Changing a nanobody against J189, step by step

The nanobody covered a patch of helices and loops on the bacterial protein J189. The patch included a short loop containing proline and glycines, helices bearing both acidic and basic side chains, and a stretch near the end of the chain.

Target sequence: MRTLRALIARREALDAMRTQERNRLPVADAAVRAGIQAHLTHLEQAIQDIDAAIRQTIDDDPGLRRQGELLVSIPGLGDKTVAALLAYYGGPLRFESAKQAVAFAGLDPRQHQSGSSVRGKPRLSKVGHARLRKALYMPAMVATTRTAWGRALKVRLAAAGKPPMLILGAMMRKLLCVAYGVLKSGRPFDPSLHLVTG

Starting nanobody sequence: QVQLQESGGGLVQAGGSLRLSCAASGSIISIRKMGWYRQAPGKQRELVAHSTKRGFPWYADSVKGRFTISRDNAKNTVYLQMNSLKPEDTAVYYCNAIGYADGDYTIDYWGQGTQVTVSS

Modelled complex:
């Protein structure tokens, strides 16, 4: 778990560096352009190496490998999102419920604290919440438009009058709930729980 | 786009065997997982078995030991060998695939289904 989190954190740092250099390249003076391109080539290779290390770390751990196979059963989730979820929720279960797992990620809309004295449940740091939200954002977008179960959720919530941004937030929470449920039960995604009977 | 074509369903007596096939076409390199679901009249659709490109197969408890999923990657086809069939195995069997859509994101594909009827 510590190793997997470190690899994911490193990949994010390398990806940020790659983005920065890509943004610099079109406006770079000719004197520095070759250096930027060489650095981009290095960053591309480093990212490929980290992606291979992440896959190997999961494949070498029979428990994480099995959990990854379970998570892959959820339409919407790709390999990078599965790896991110394993980094935070993989291994022995640490929460009693999916609701606690959602709260840990900072995705529970009912977890508000106000006033001068704050009493709250343990949560990820601000950086940890951002990483989990980023990992779930695009899978949620894709799920609501391109998967049977996500379209079904979108239809139900739209019929209830929810605007698109609230639907997206609900889908992010639902993805995490479903992911944790799959890990807790040890059973793959069950579309009968999430699809309209047809 | 991925298209799934099931075949091999039919009527069989209890204790008998059937082999279902599901051939995938289209953007087949993107497929990560293929599997079989079933839906009996008046019941919810349930997962029967799945196989990933790199993983071991998974089976529902109700079919474990009787059904075998296998995959021919050269033909992009998944098979469900169903042995020791029981009347409760009567259902429409659907092929399902999960594949990449854009980069790292996945979507699901469904076949039209094939009827399996097991008479007592």
């Amino acid at each position: 778990m510590r190793t997997l989190r470190a690899l994911i954190a490193r990949r994010e740092a390398l990806d940020a560096m790659r983005t920065q250099e890509r943004n610099r390249l079109p406006v770079a003076d000719a004197a520095v352009r070759a250096g930027i391109q060489a650095h981009l080539t290095h960053l591309e290779q480093a990212i490929q190496d980290i992606d291979a290390a992440i896959r190997q770390t999961i494949d070498d751990d029979p428990g994480l490998r099995r959990q990854g196979e379970l998570l892959v059963s959820i339409p919407g989730l790709g390999d990078k999102t599965v790896a991110a979820l394993l980094a935070y929720y993989g291994g022995p279960l640490r929460f009693e419920s999916a609701k606690q797992a959602v709260a840990f990620a900072g995705l529970d809309p009912r977890q508000h604290q106000s006033g001068s004295s704050v009493r709250g449940k343990p949560r990820l740091s601000k950086v940890g919440h951002a990483r989990l939200r980023k990992a779930l954002y695009m899978p949620a977008m894709v799920a609501t438009t391109r998967t049977a179960w996500g379209r079904a959720l979108k239809v139900r919530l739209a019929a209830a009058g929810k605007p698109p941004m609230l639907i997206l937030g609900a889908m992010m929470r639902k993805l995490l709930c479903v992911a944790y449920g799959v890990l807790k039960s040890g059973r793959p995604f069950d579309p009968s729980l999430h699809l309209v009977t047809g | 786009q991925v298209q799934l074509q099931e075949s091999g369903g039919g009527l069989v007596q209890a204790g008998g065997s059937l082999r279902l096939s599901c051939a995938a076409s289209g953007s087949i390199i993107s497929i990560r997982k293929m599997g079989w679901y079933r839906q009996a009249p008046g019941k919810q659709r349930e997962l029967v078995a799945h196989s990933t490109k790199r993983g071991f197969p998974w089976y529902a408890d109700s079919v474990k030991g009787r059904f075998t999923i296998s995959r021919d990657n050269a033909k992009n086809t998944v098979y469900l060998q169903m042995n020791s069939l029981k009347p409760e195995d009567t259902a429409v069997y659907y092929c399902n695939a999960i594949g990449y859509a854009d980069g790292d994101y996945t979507i699901d594909y469904w076949g039209q289904g094939t009827q399996v009827t097991v008479s007592s």

All structures and effects on binding described here are a model's informed guesses, and none was measured. Residues are numbered sequentially along each chain, not by an antibody scheme. A script chose the changes and applied each step to the running best, initially the starting nanobody.

Step 1. The change was Y to G at position 105, in the binder's CDR3, where the tyrosine lay against target M138, P139 and V142. Under this change, predicted affinity for the target went up, and the variant became the running best. The glycine only grazed the target, and binder D102 lost its salt bridge to target R146. However, new hydrogen bonds joined binder D104 to target T81 and binder R32 to the backbone of target V72. Removing the ring may have let the flexible loop settle more comfortably.

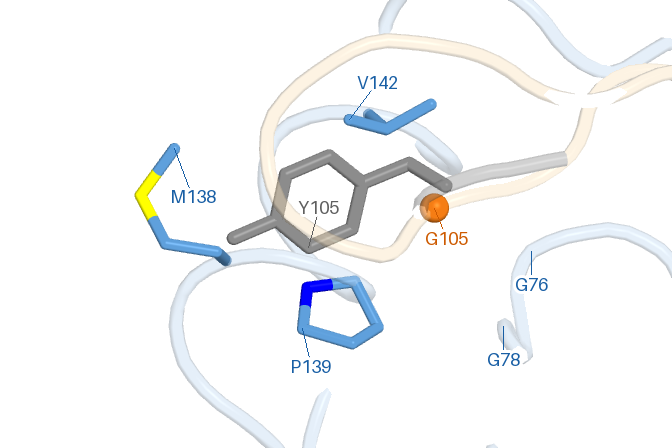
Y to G at position 105 near target G76, G78, M138, P139 and V142, with the old side chain gray, the new one orange and target residues blue. Only one of the repeated predictions is pictured each time, with dashes for its possible hydrogen bonds; a bond that most other predictions lack is treated as absent in the text.

Step 2. The change was T to S at position 106, in CDR3. The threonine rested on target G76 and L77 and hydrogen-bonded to their backbone. Per the model, this probably lowered affinity, and the change was dropped. Serine kept the hydrogen bonds but lost the close packing, while binder D104 lost its backbone bond to target G78. Threonine's extra methyl group seemed to help seat this stretch against the target loop.

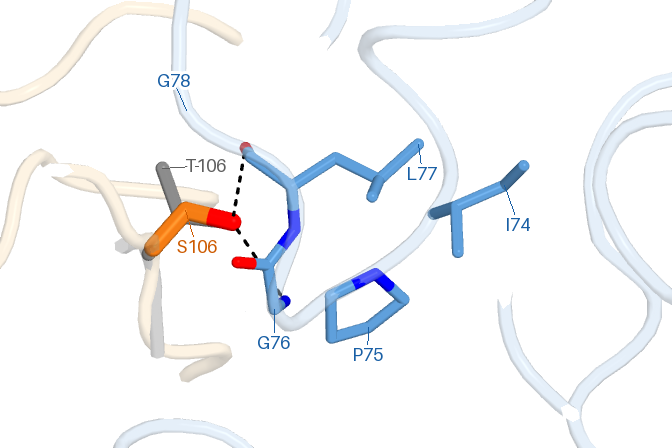
T to S at position 106, beside target residues I74 through G78.

Step 3. The changes were R to N at position 32, in CDR1, and G to D at position 103, in CDR3. The arginine formed a salt bridge with target D79 and hydrogen bonds to the backbone of V72 and L77, while the glycine brushed target M138 and P139. The variant's affinity was estimated to be far lower than that of the running best, and it was discarded. The model could not place it reliably. Losing the salt bridge or putting a charge beside nonpolar residues could each have been responsible.

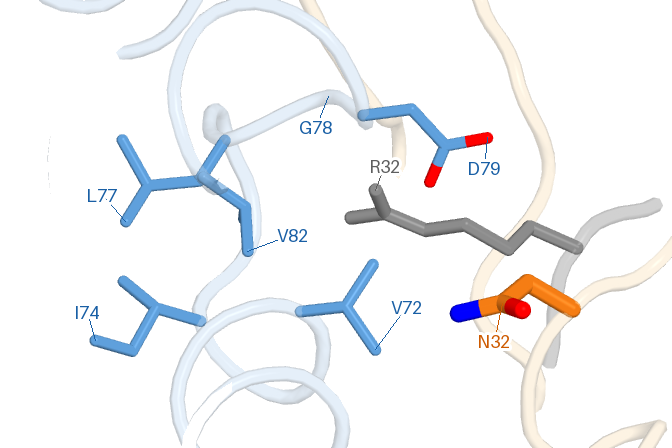
R to N at position 32, with target V72, L77, G78 and D79.

Step 4. The changes were H to Q at position 50, in CDR2, and G to L at position 103. The histidine leaned on target P188, and the glycine lightly touched target M138 and P139. The variant's predicted grip on the target loosened sharply, so neither change was kept. No dependable binding arrangement emerged. Glutamine lacks a flat ring to set against proline, and leucine may have crowded CDR3, but the two effects could not be separated.

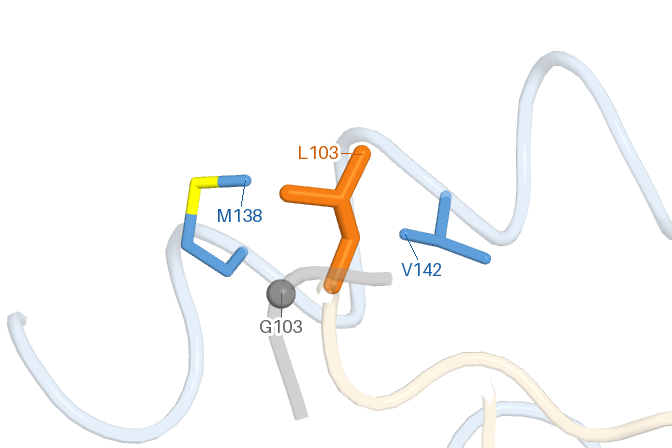
G to L at position 103, near target M138 and V142.

Step 5. The changes were G to D at position 103 and T to D at position 106. The glycine sat at the edge of target M138 and P139, and the threonine bonded to the backbone of target G76 and L77. The computed binding verdict on this pair was strongly unfavorable, and the running best stood. The variant's position on the target was uncertain. Both aspartates brought negative charge to a largely uncharged surface, which may have been costly.

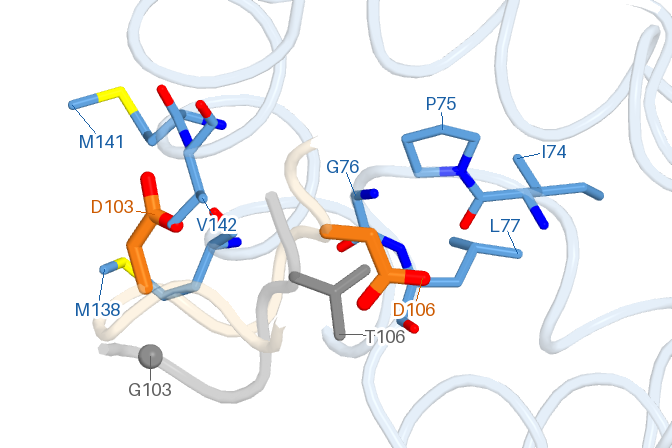
G to D at position 103 and T to D at position 106, with target P75, G76, L77, M138 and V142.

Step 6. The changes were Y to F at position 100 and D to E at position 104, both in CDR3. The tyrosine hydrogen-bonded to target D79, and the aspartate made hydrogen bonds along target G78 to T81. Following these changes, predicted binding was greatly reduced, and both were set aside. The model found no convincing complex. Although both changes look conservative, phenylalanine lacks the bonding hydroxyl, and glutamate may reach too far for the backbone groups that held aspartate. Either could have mattered.

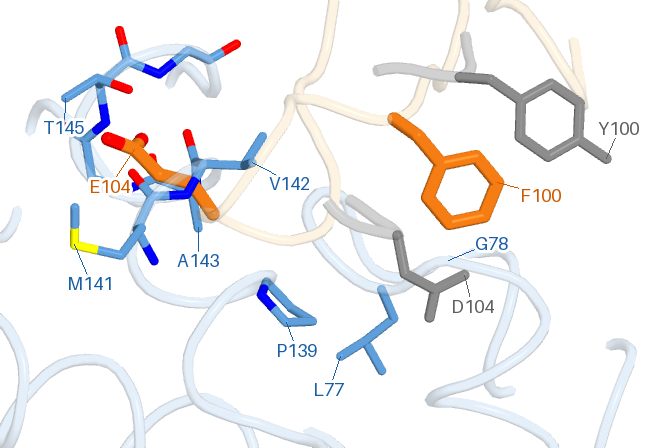
Y to F at position 100 and D to E at position 104, with target L77, G78, P139, V142 and R146.

Step 7. The change was T to D at position 106 alone, replacing the threonine that nestled against target G76 and L77. Under this change, predicted affinity went down steeply, and threonine stayed. No trustworthy placement was found, so this change could suffice to explain step 5. Together with the serine result, it suggested that the site suited a neutral side chain with both a hydroxyl and a methyl group.

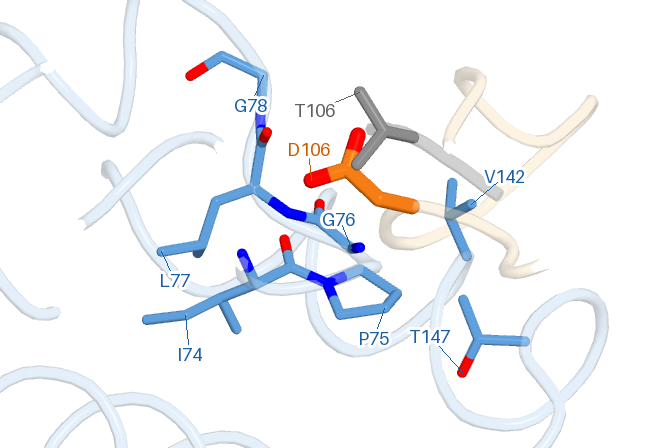
T to D at position 106, with target P75, G76, L77, V142 and T147.

Step 8. The change was Y to Q at position 100, where the tyrosine both lay against target D79 and hydrogen-bonded to it. Per the model, this probably lowered affinity, and it was not adopted. Glutamine only skimmed target G78 and D79, and binder R32 lost its bond to the backbone of target V72. Polarity alone seemed insufficient, perhaps because the rigid ring held the hydroxyl within reach of D79.

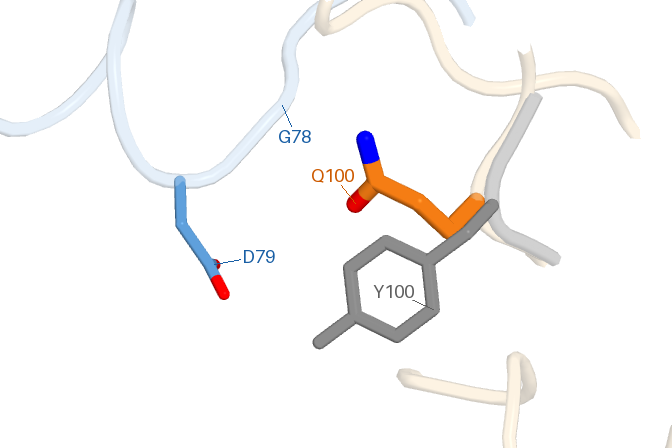
Y to Q at position 100, beside target G78 and D79.

Step 9. The change was R to L at position 54, in CDR2. The arginine formed a salt bridge with target D59 but also sat near the like charge of target R55. The variant's affinity was estimated to be much lower than that of the running best, so arginine remained. The model could not settle on a bound position. The salt bridge was probably worth more than any relief from repulsion, and leucine is a poor match for such a charged surface.

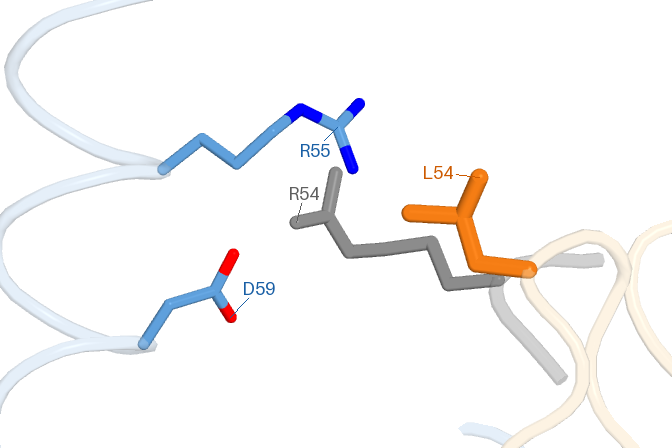
R to L at position 54, near target R55 and D59.

Step 10. The changes were F to W at position 56, in CDR2, and I to H at position 98, in CDR3. The phenylalanine touched target R65, and the isoleucine rested on target S73 and P75. The variant's modelled grip loosened greatly, and the pair was rejected. Its placement was too uncertain to give contacts. Tryptophan may have been too bulky, or histidine too polar for the spot beside the proline.

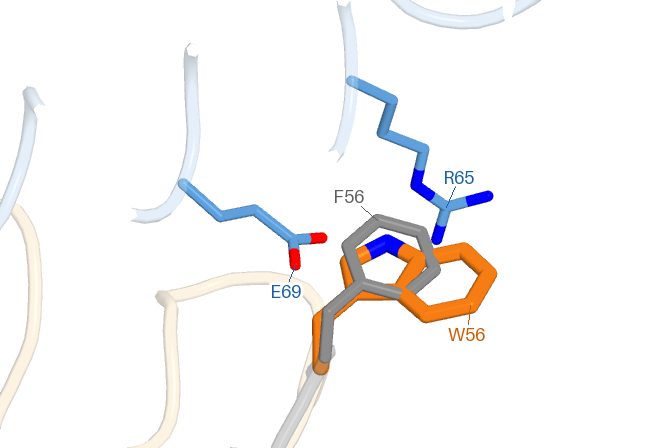
F to W at position 56, with target R65 and E69.

Step 11. The change was D to V at position 108, in CDR3. The aspartate lay against target P75 and T147 and hydrogen-bonded to the backbone of A148. Looking at this change, the predicted binding verdict was heavily unfavorable, and the running best was retained. No reliable complex was obtained. Valine's side chain cannot accept a hydrogen bond, which suggested that the link to A148 helped anchor this end of the loop.

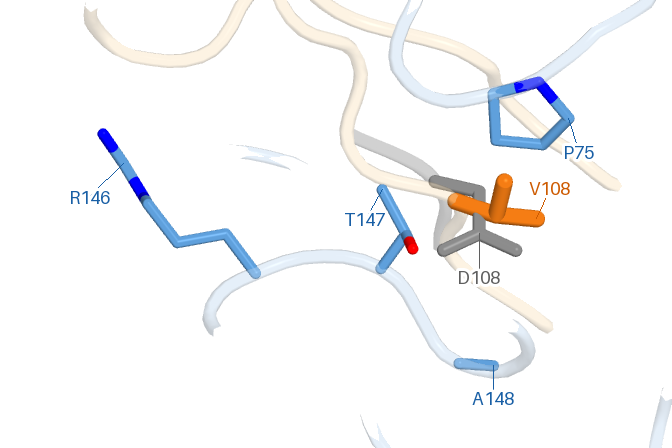
D to V at position 108, with target P75, R146, T147 and A148.

Step 12. The changes were P to I at position 57, in CDR2, and I to V at position 107, in CDR3. The proline had no lasting target contact, and the isoleucine leaned on target R146. Following these changes, predicted binding was enhanced, and both entered the running best. Valine still met R146, and the new isoleucine made no consistent contact. Nearby, binder F56 moved from target R65 to R66 and L70, and binder W58 gained contact with target R187. Replacing proline may have let CDR2 shift, though neither change was tested alone.

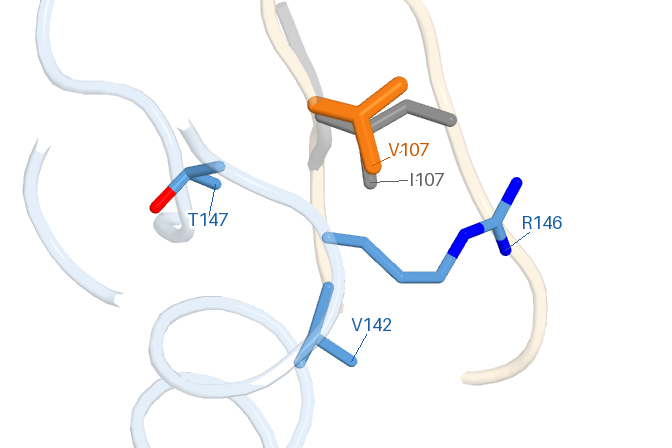
I to V at position 107, with target V142, R146 and T147.

Step 13. The changes were R to N at position 32 and F to L at position 56. The arginine contacted target V72 and L77 and formed a salt bridge with D79, while the phenylalanine spanned target R66, E69 and L70. Under these changes, predicted affinity fell a long way, and both were dropped. Asparagine scarcely reached V72 and D79, and leucine touched only E69. Both smaller side chains gave up contacts, so the loss was plausibly shared.

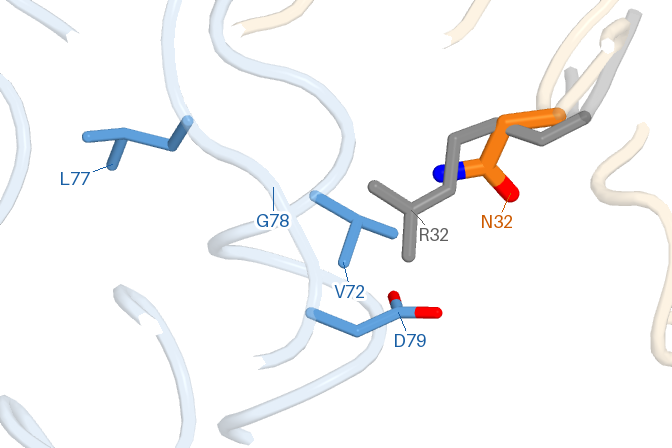
R to N at position 32, with target V72, L77, G78 and D79.

Step 14. The changes were K to A at position 33, in CDR1, and G to V at position 99, in CDR3. Neither residue consistently touched the target in the running best. Per the model, the pair probably boosted affinity, and both were carried forward. Neither replacement made a lasting contact either, so the contacts did not explain the gain. An effect on the binder's own loop shape was one possibility.

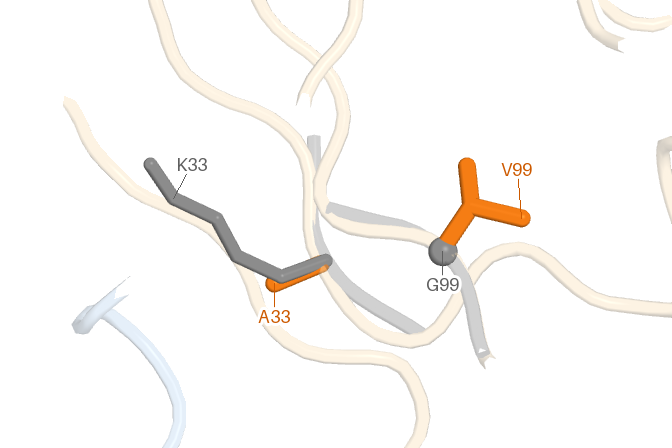
K to A at position 33 and G to V at position 99, with no target residue close enough to be drawn.

Step 15. The change was W to Y at position 58, in CDR2, where the tryptophan lay over target R187 and P188. The variant's affinity was estimated to be close to that of the running best, which stayed in place. Tyrosine kept both contacts and added a hydrogen bond to R187. Either aromatic ring seemed adequate, and the extra bond brought no clear predicted benefit.

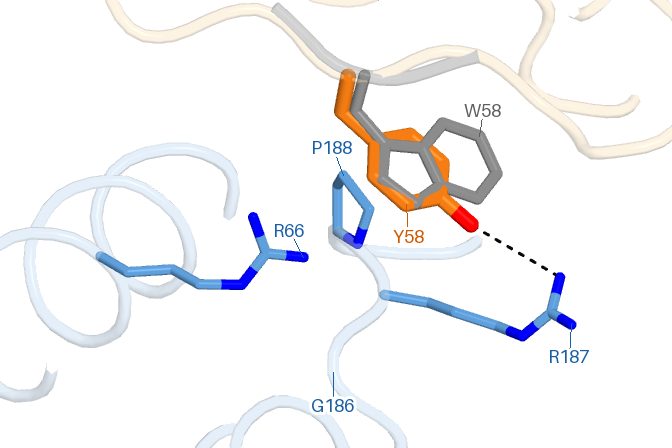
W to Y at position 58, with target R66, G186, R187 and P188.

The best design overall came from step 14. It carried A33, I57, V99, G105 and V107, and was predicted to bind far better than the starting nanobody, with a confidently modelled interface.

Final nanobody sequence: QVQLQESGGGLVQAGGSLRLSCAASGSIISIRAMGWYRQAPGKQRELVAHSTKRGFIWYADSVKGRFTISRDNAKNTVYLQMNSLKPEDTAVYYCNAIVYADGDGTVDYWGQGTQVTVSS

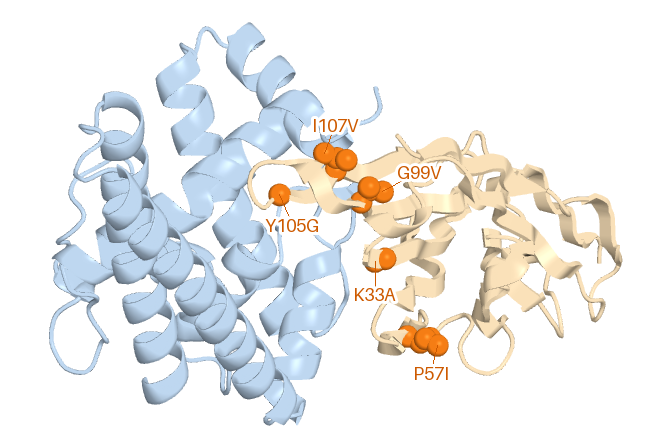
The whole final complex, with the target pale blue, the binder pale orange and side chains that differ from the start shown as orange spheres.

The predictions favored a binder whose CDR3 followed the target backbone from G76 to T81, with threonine at position 106 and aspartate at 104. They also favored tyrosine at 100 facing target D79, aspartate at 108 bonding to target A148, and arginine at 54 pairing with target D59. Binder R32 bridged target E69 and D79, F56 covered target E69 and L70, and I98 met target P75, although these positions, like 104, were only changed in pairs. Target P188 took an aromatic ring at binder position 58, and target P191 met framework Y37 and W110, which went untested.

The model preferred glycine to tyrosine at binder position 105, and the other gains came from pairs of changes at or beyond the interface's edge. It argued against trimming or charging position 106, replacing the ring at 100 with glutamine, and making 54 or 108 nonpolar. Every variant that gave position 103 a side chain also fared badly in the predictions, though always alongside another change.